Side-chain edits to a minibinder against an SCP2 sterol-binding domain

The site on this SCP2 sterol-binding domain-containing protein from Actinomycetota poses a problem of mixed chemistry. Its largely helical surface sets methionines and aromatic rings among charged side chains and backbone polar groups. A binder has to cover the greasy parts without stripping water from polar groups that it cannot pair.

Target sequence: MAESVQEFFKELPGRADQSKTAGMNNSYLFDIEGAGQWLVAVEDGTVNVSEGGGDADTTITTSEETMMAVVRGEQNPTTAYMTGKLKIKGDMGAAMKLQKLF

Starting minibinder, 76 residues: DEEEEEGESEADRARRIRLMEKALRDFQREAAKRGGELDEEEFERIVRKIARRHPEVPVERLEGLFAIYPMFNYNQ

The predicted pose of the binder on its target:
Amino acid sequence: MAESVQEFFKELPGRADQSKTAGMNNSYLFDIEGAGQWLVAVEDGTVNVSEGGGDADTTITTSEETMMAVVRGEQNPTTAYMTGKLKIKGDMGAAMKLQKLF
Amino acid sequence: DEEEEEGESEADRARRIRLMEKALRDFQREAAKRGGELDEEEFERIVRKIARRHPEVPVERLEGLFAIYPMFNYNQ
């Protein structure tokens, strides 16, 4: 439903299910080439998103095109990862918990 | 950069993708035995189990792959 990367990240805190994010204490840097960087912090059911980079447990790097295709269900994120269109670095236990946000 | 996605032949890339797909199917079967949701300890245990079965794929690649596959939706 989001029509841009910015809209997606703006709506993310309100979209997150607090029961699923309870107990999380993780941070993520989304480095979206062509659009910018977003820092997502999840602290015990509360999701905070800020524009701009910073230190995080896990960094997700991809292009604006790939990110929008994934969000729209047009690009399988695992295929994007296998083909190098999406990169993940850092804490993989934290990365695994990303599914609780979405 | 230290990223390993470039500099491969087409044949080597295709083989790497097939190996990763096989490993992902293995992970999906293991996750299904546990109802699909994994805590961090179960995740790491399954990653190690799959890594032994698929030694040609670096474990860090498998971890990333298994972490991302459910990220946006179970209804794909």

All structures and binding effects here are computed rather than measured, and they may be mistaken. Each mutant is made from the best design so far and compared with it.

1. E3P puts proline in the binder's N-terminal loop, where the glutamate has no lasting contact with the target. Predicted binding is unchanged, and the edit is not kept. The proline also finds no partner, so this position probably lies too far from the interface for its charge or flexibility to matter.

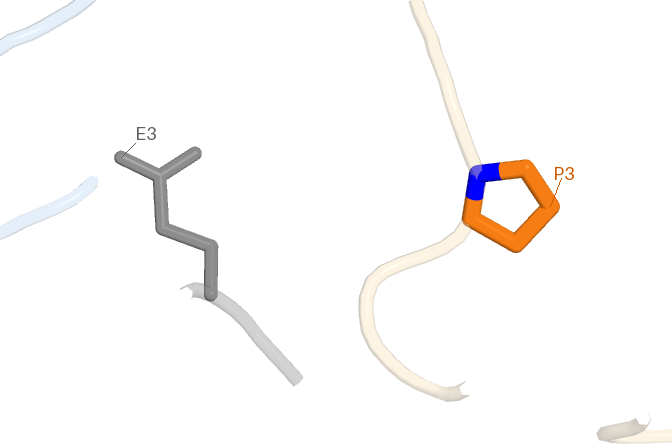
E3P, with the old binder overlaid on the new pose, the old side chain gray and the new one orange; target residues, blue in close-ups, are too distant to appear here. Only one of the repeated predictions is pictured each time, with dashes for its possible hydrogen bonds; the discussion ignores those that don't recur across predictions.

2. E5L/R61D/L65K changes a loop residue away from the interface and two residues of helix 3. Binder R61 shares a backbone hydrogen bond with target Y81, and L65 rests against target T78, Y81 and M82. Predicted binding is greatly reduced, and the mutant is dropped. It cannot be placed reliably on the target, so its contacts are unknown. Putting a lysine charge into leucine's largely nonpolar seat is a plausible cause, though the charge reversal at 61 may also contribute.

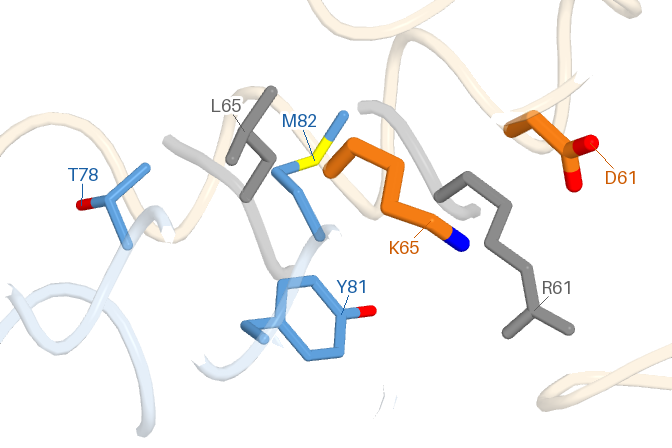
L65K and R61D with target T78, Y81 and M82.

3. In L24M/E63W/Q76N, the old helix 1 leucine grazes target T78 and M82, the helix 3 glutamate lies against target M92, and the terminal glutamine has no steady partner. Predicted binding is reduced, so the starting design stays. Again no dependable pose emerges. The bulky tryptophan may fit poorly, but its effect cannot be separated from the others.

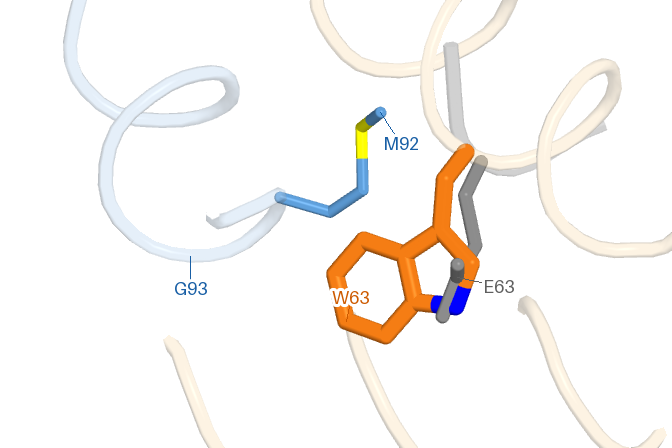
E63W with target M92 and G93.

4. G64K adds a long side chain to helix 3, where glycine only skims target Y81, I88 and M92. Predicted binding is improved, and this becomes the best design so far. The lysine lies against those same residues and hydrogen-bonds to the backbone of target I88. Binder A67 also gains contact with target M92, and binder I68 with target P77. Lysine seems to suit this gap because its hydrocarbon stem covers nonpolar surface while its amine can satisfy a backbone carbonyl.

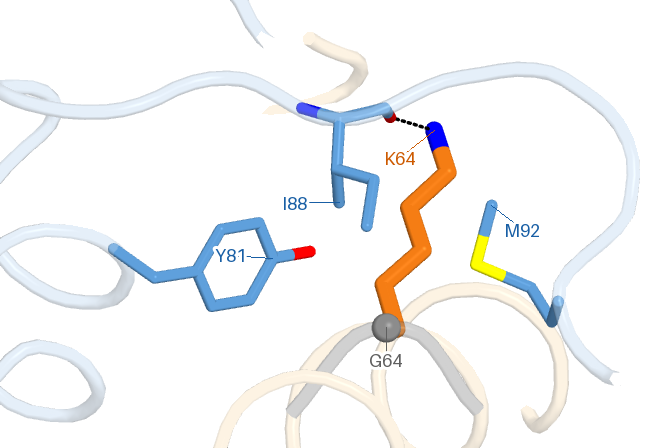
G64K with target Y81, I88 and M92.

5. N73K replaces an asparagine late in helix 3 that makes no persistent contact with the target. The mutant shows improved predicted binding, and K73 is carried forward alongside K64. The lysine has no steady partner either, so the contacts do not explain the gain. Its greater helix propensity or its added charge could be involved.

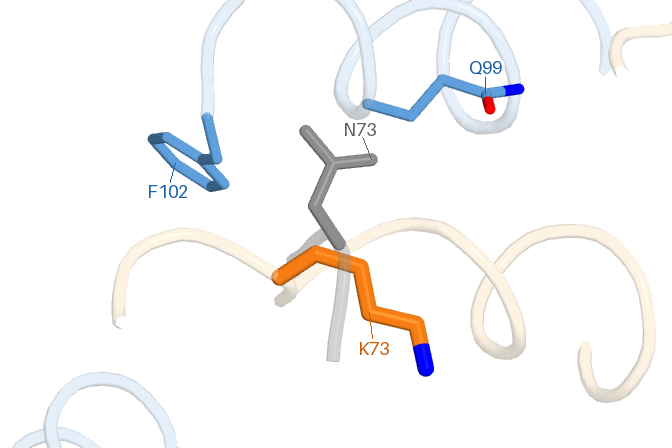
N73K with target Q99 and F102.

6. L38K/E40P/F43V alters helix 2 and the loop before it. Binder L38 brushes target M96, and F43 presses against it. Binder E40 sits on target G93 and forms a salt bridge with target K97, close to the like charge of target D91. Predicted binding is sharply reduced, and the edits are discarded. The binder shifts: K38 and V43 hold no contact, P40 meets target K100, and binder I17 and Y69 leave target M82 and T78, respectively. Losing the ring and the salt bridge together probably loosens helix 2.

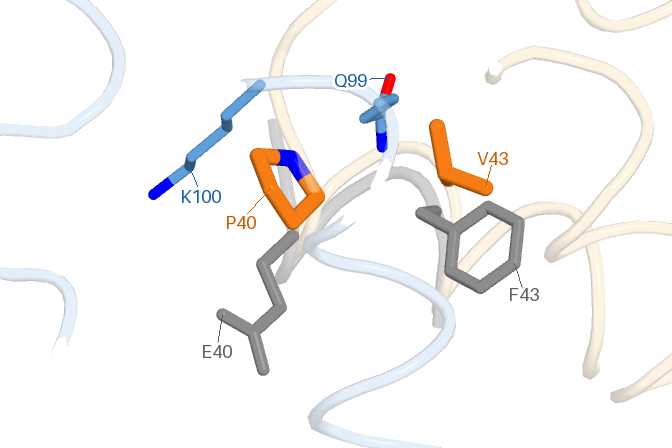
E40P and F43V with target Q99 and K100, the old binder overlaid on the new pose.

7. M20Q exchanges a helix 1 methionine, nestled against target Y81 and M82, for a polar residue of similar length. The result is a large reduction in predicted binding, and M20 stays. Glutamine still reaches target M82 but loses Y81. The likely reason is that a thioether sits comfortably against an aromatic ring, whereas an amide gives up water there for little return.

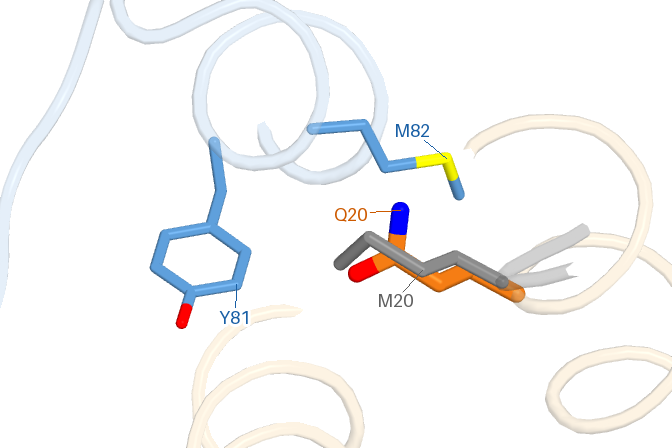
M20Q with target Y81 and M82.

8. D39T edits the loop just before helix 2, where aspartate makes only glancing contact with target M96. Predicted binding is reduced, and the edit is left behind. Threonine touches that methionine just as lightly, so the interface offers no clear explanation.

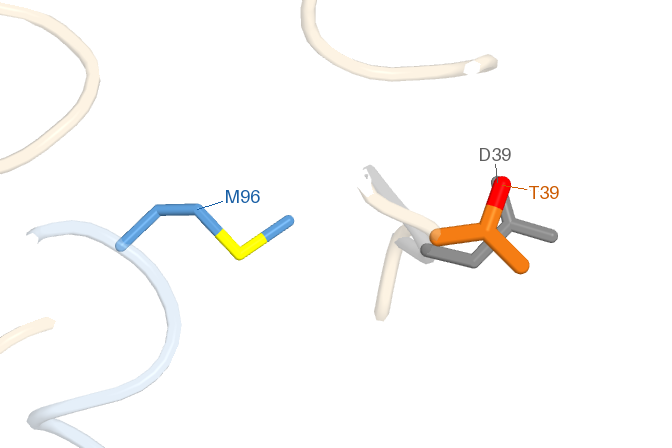
D39T with target M96.

9. E37A/E44G/F72D spans a loop and two helices. Binder E37 skims target Q99 and K100, E44 in helix 2 has no steady partner, and F72 in helix 3 fits against target V70, P77 and F102. With these edits predicted binding is reduced, and none is kept. A37 and G44 make no lasting contact, and D72 only grazes target Q99. The pose moves, separating binder I17 from target M82 and binder L24 and L65 from target T78. A carboxylate in place of a ring on a hydrophobic patch is the likeliest cause, although glycine may also weaken helix 2.

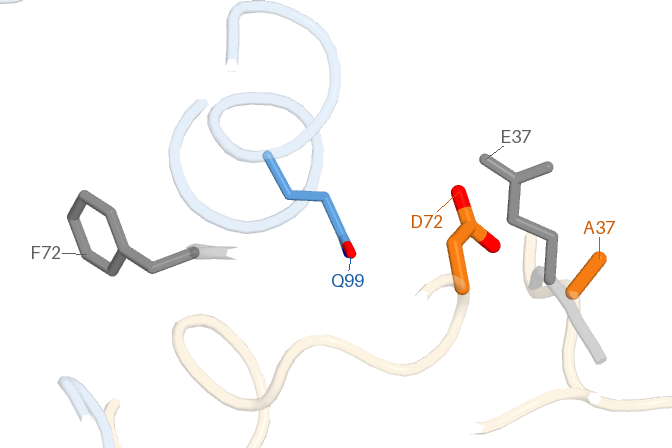
F72D and E37A with target Q99, the old binder overlaid on the new pose.

10. F43V, now alone, shortens the helix 2 side chain that leans on target M96. Predicted binding is greatly reduced, so F43 remains. Valine still meets that methionine, but the salt bridge from binder E40 to target K97 is lost, as are the contacts of binder I17 with target M82 and binder E63 with target M92. The bulk of the ring appears to help seat the whole binder.

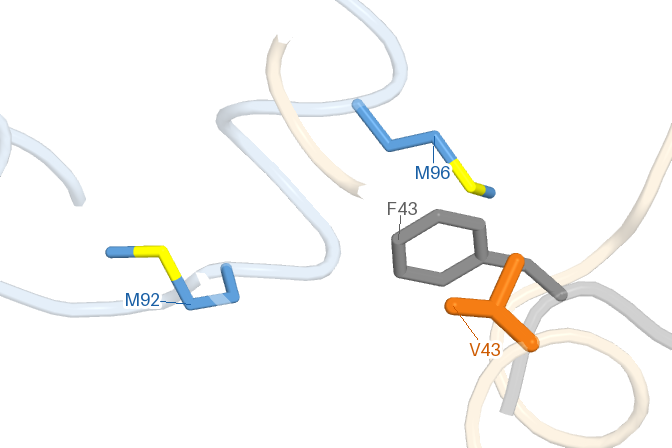
F43V with target M92 and M96.

11. F43H gives the same position, facing target M96, a smaller and more polar ring. Predicted binding is reduced, though less than with valine, and phenylalanine is again retained. Histidine keeps the contact with target M96, which binder E40 now also touches, while binder E63 and M71 lose target M92 and F102, respectively. A flat ring may preserve part of the fit, but the position seems to prefer a large hydrophobic one.

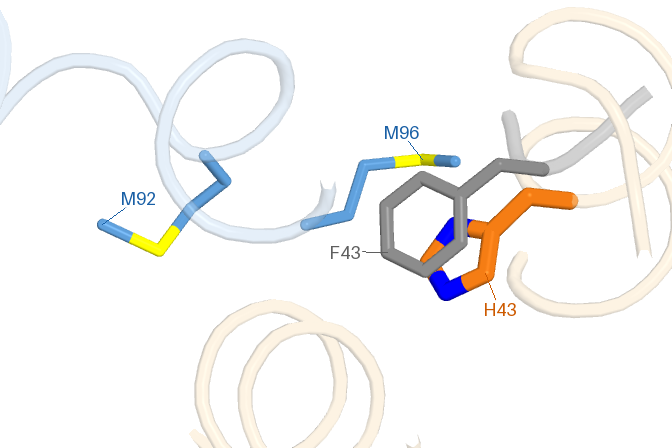
F43H with target M92 and M96.

12. E40Q neutralizes the helix 2 glutamate that rests on target G93, pairs with target K97 and lies near target D91. This mutant has reduced predicted binding and is set aside. Glutamine keeps the contact with target G93 but forms no salt bridge. Because the shape hardly changes, the attraction to the lysine probably outweighs any repulsion from the aspartate.

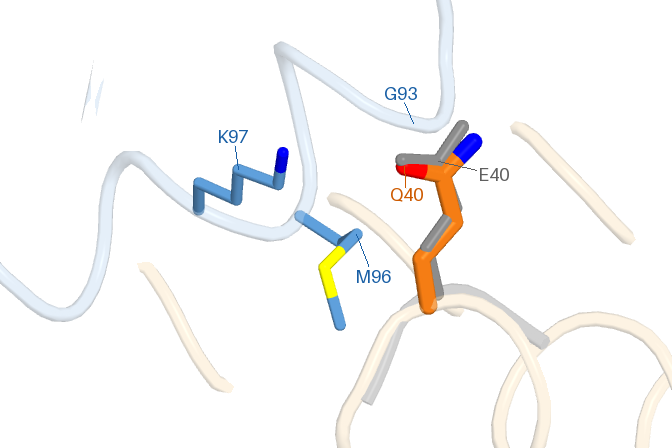
E40Q with target G93, M96 and K97.

13. E63R/P70M/Y74H edits helix 3, where the old residues contact target M92, Q99 and F102, respectively. Predicted binding is greatly improved, and all three edits enter the best design so far. R63 stays on target M92, M70 lies against target M96, and H74 meets target Q99. Binder N75 gains a backbone-to-backbone hydrogen bond with target G73, while binder A67 leaves target A95 and M96. Removing proline may let the end of the helix settle differently, and arginine may suit the neighborhood of target D91 better than glutamate does. No single edit can be given the credit.

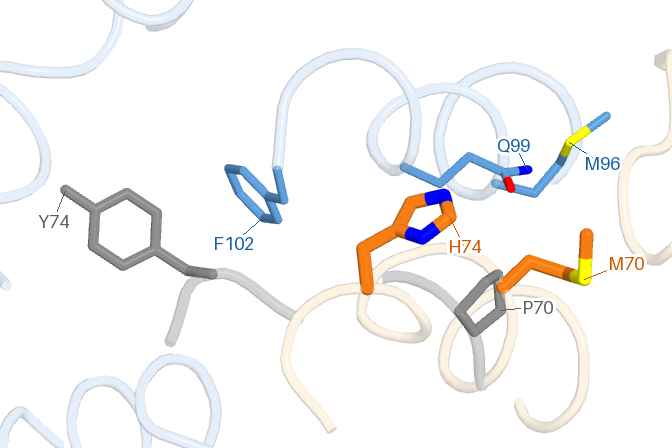
Y74H and P70M with target M96, Q99 and F102, the old binder overlaid on the new pose.

14. M70T swaps the new methionine, which lies on target M96, for a short, branched residue. Predicted binding is unchanged, and M70 stays. Threonine maintains the contact, and binder E37 gains a contact with target Q99 and a salt bridge with target K100. Methionine itself seems dispensable here, although the new loop contacts could be offsetting a loss.

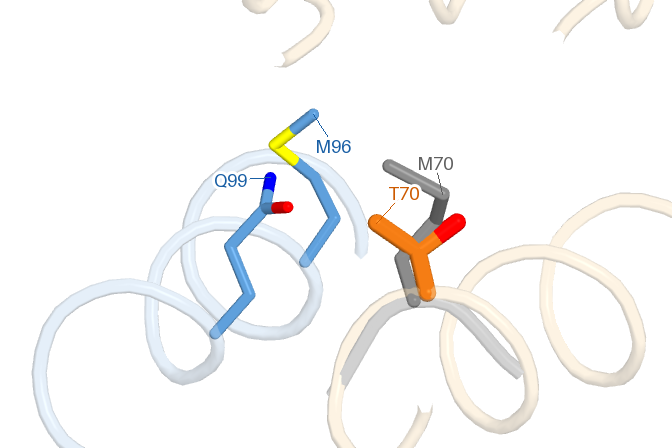
M70T with target M96 and Q99.

15. D39E lengthens the acidic loop residue that brushes target M96. It leaves predicted binding unchanged and is not adopted. Glutamate grazes target M96 and K100 without forming a salt bridge, which may be why its extra reach adds nothing.

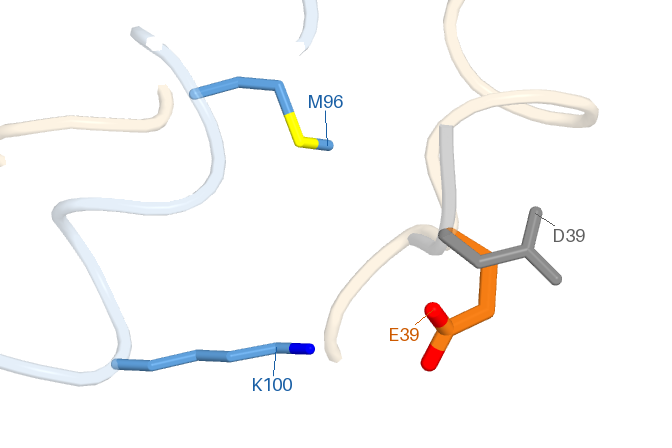
D39E with target M96 and K100.

16. Y69H changes a helix 3 tyrosine in light contact with target T78. Predicted binding is essentially the same, so Y69 is retained. Histidine touches that threonine just as faintly, suggesting that neither ring bears much of the interface.

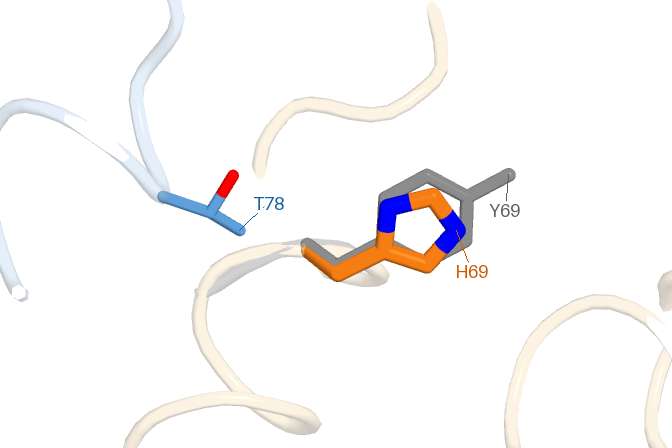
Y69H with target T78.

17. E40D/K64G/K73P shortens the acid paired with target K97, removes the lysine lying across target Y81, I88 and M92, and replaces the lysine that now skims target Q99. Predicted binding is strongly reduced, and the mutant is rejected. D40 makes only faint contacts and no salt bridge, G64 loses the close fit and the hydrogen bond to target I88, and P73 has no steady partner. Binder R16, M71 and H74 also lose interactions, though binder R61 and M70 gain backbone hydrogen bonds with target Y81 and Q99. A shorter acid, a reopened gap and a proline within a helix could each contribute.

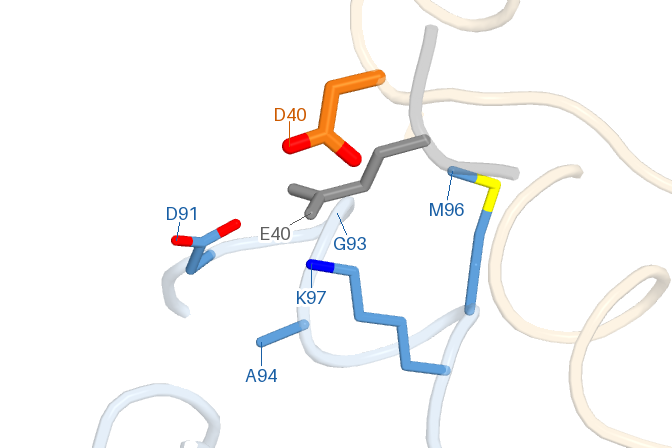
E40D with target D91, G93, A94, M96 and K97.

18. D39V puts a nonpolar residue in place of the loop aspartate at the edge of target M96. Predicted binding is unchanged, and D39 stays. Valine makes the same marginal contact. Since glutamate and valine are both tolerated, neither loss of charge nor branching readily accounts for the earlier threonine result.

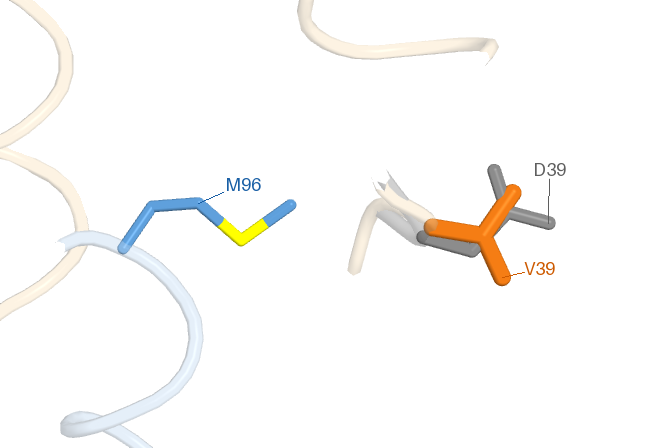
D39V with target M96.

19. A67N introduces an amide in helix 3, where alanine sits against target M92. Predicted binding is reduced, and A67 is kept. Asparagine hydrogen-bonds to the backbone of target M92 and M96 and lies against target A95 and M96. Meanwhile binder E40 leaves its place by target D91 and G93 and loses its salt bridge with target K97. The larger residue probably gains local bonds at the cost of dehydrating an amide and disturbing helix 2.

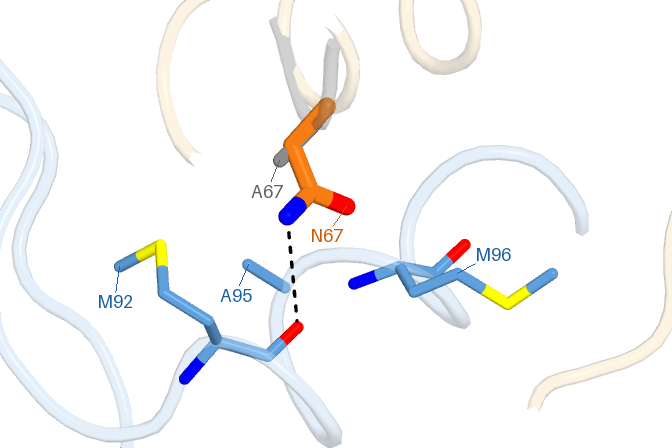
A67N with target M92, A95 and M96.

The best design overall is mutant 13, which carries E63R/K64 together with the other retained helix 3 changes, in full E63R/G64K/P70M/N73K/Y74H. Its predicted binding is greatly improved over the start, and its interface is modelled with confidence.

Final sequence: DEEEEEGESEADRARRIRLMEKALRDFQREAAKRGGELDEEEFERIVRKIARRHPEVPVERLRKLFAIYMMFKHNQ

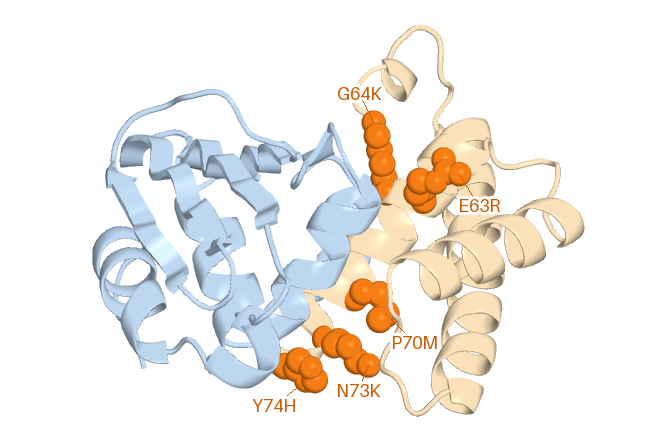
The final complex, with the target pale blue, the binder pale orange and the side chains that differ from the start as orange spheres.

The predictions favor a binder that covers this target's nonpolar patches with hydrophobic side chains. Around target Y81 and M82, that means methionine over glutamine at binder position 20, supported in the model by I17, L65 and I68. Against target M92 and M96, it means a large nonpolar ring at 43. Binder M71 and F72 cover the region around target F102. The evidence for L65 and F72 comes from combined edits, and that for I17, I68 and M71 from contacts alone.

Charged residues are favored where they reach a partner: glutamate at binder position 40 for target K97, and lysine at 64 to span target Y81 and M92 and bond to the backbone of target I88. The predictions also favor K73, for unclear reasons, and R63, M70 and H74 as a group, with threonine tolerated at 70. Edits at binder positions 3, 39 and 69 bring no predicted gain. The predictions argue against polar or charged replacements in the hydrophobic patches, shrinking F43, neutralizing E40, and enlarging A67 to an amide, even though that adds hydrogen bonds.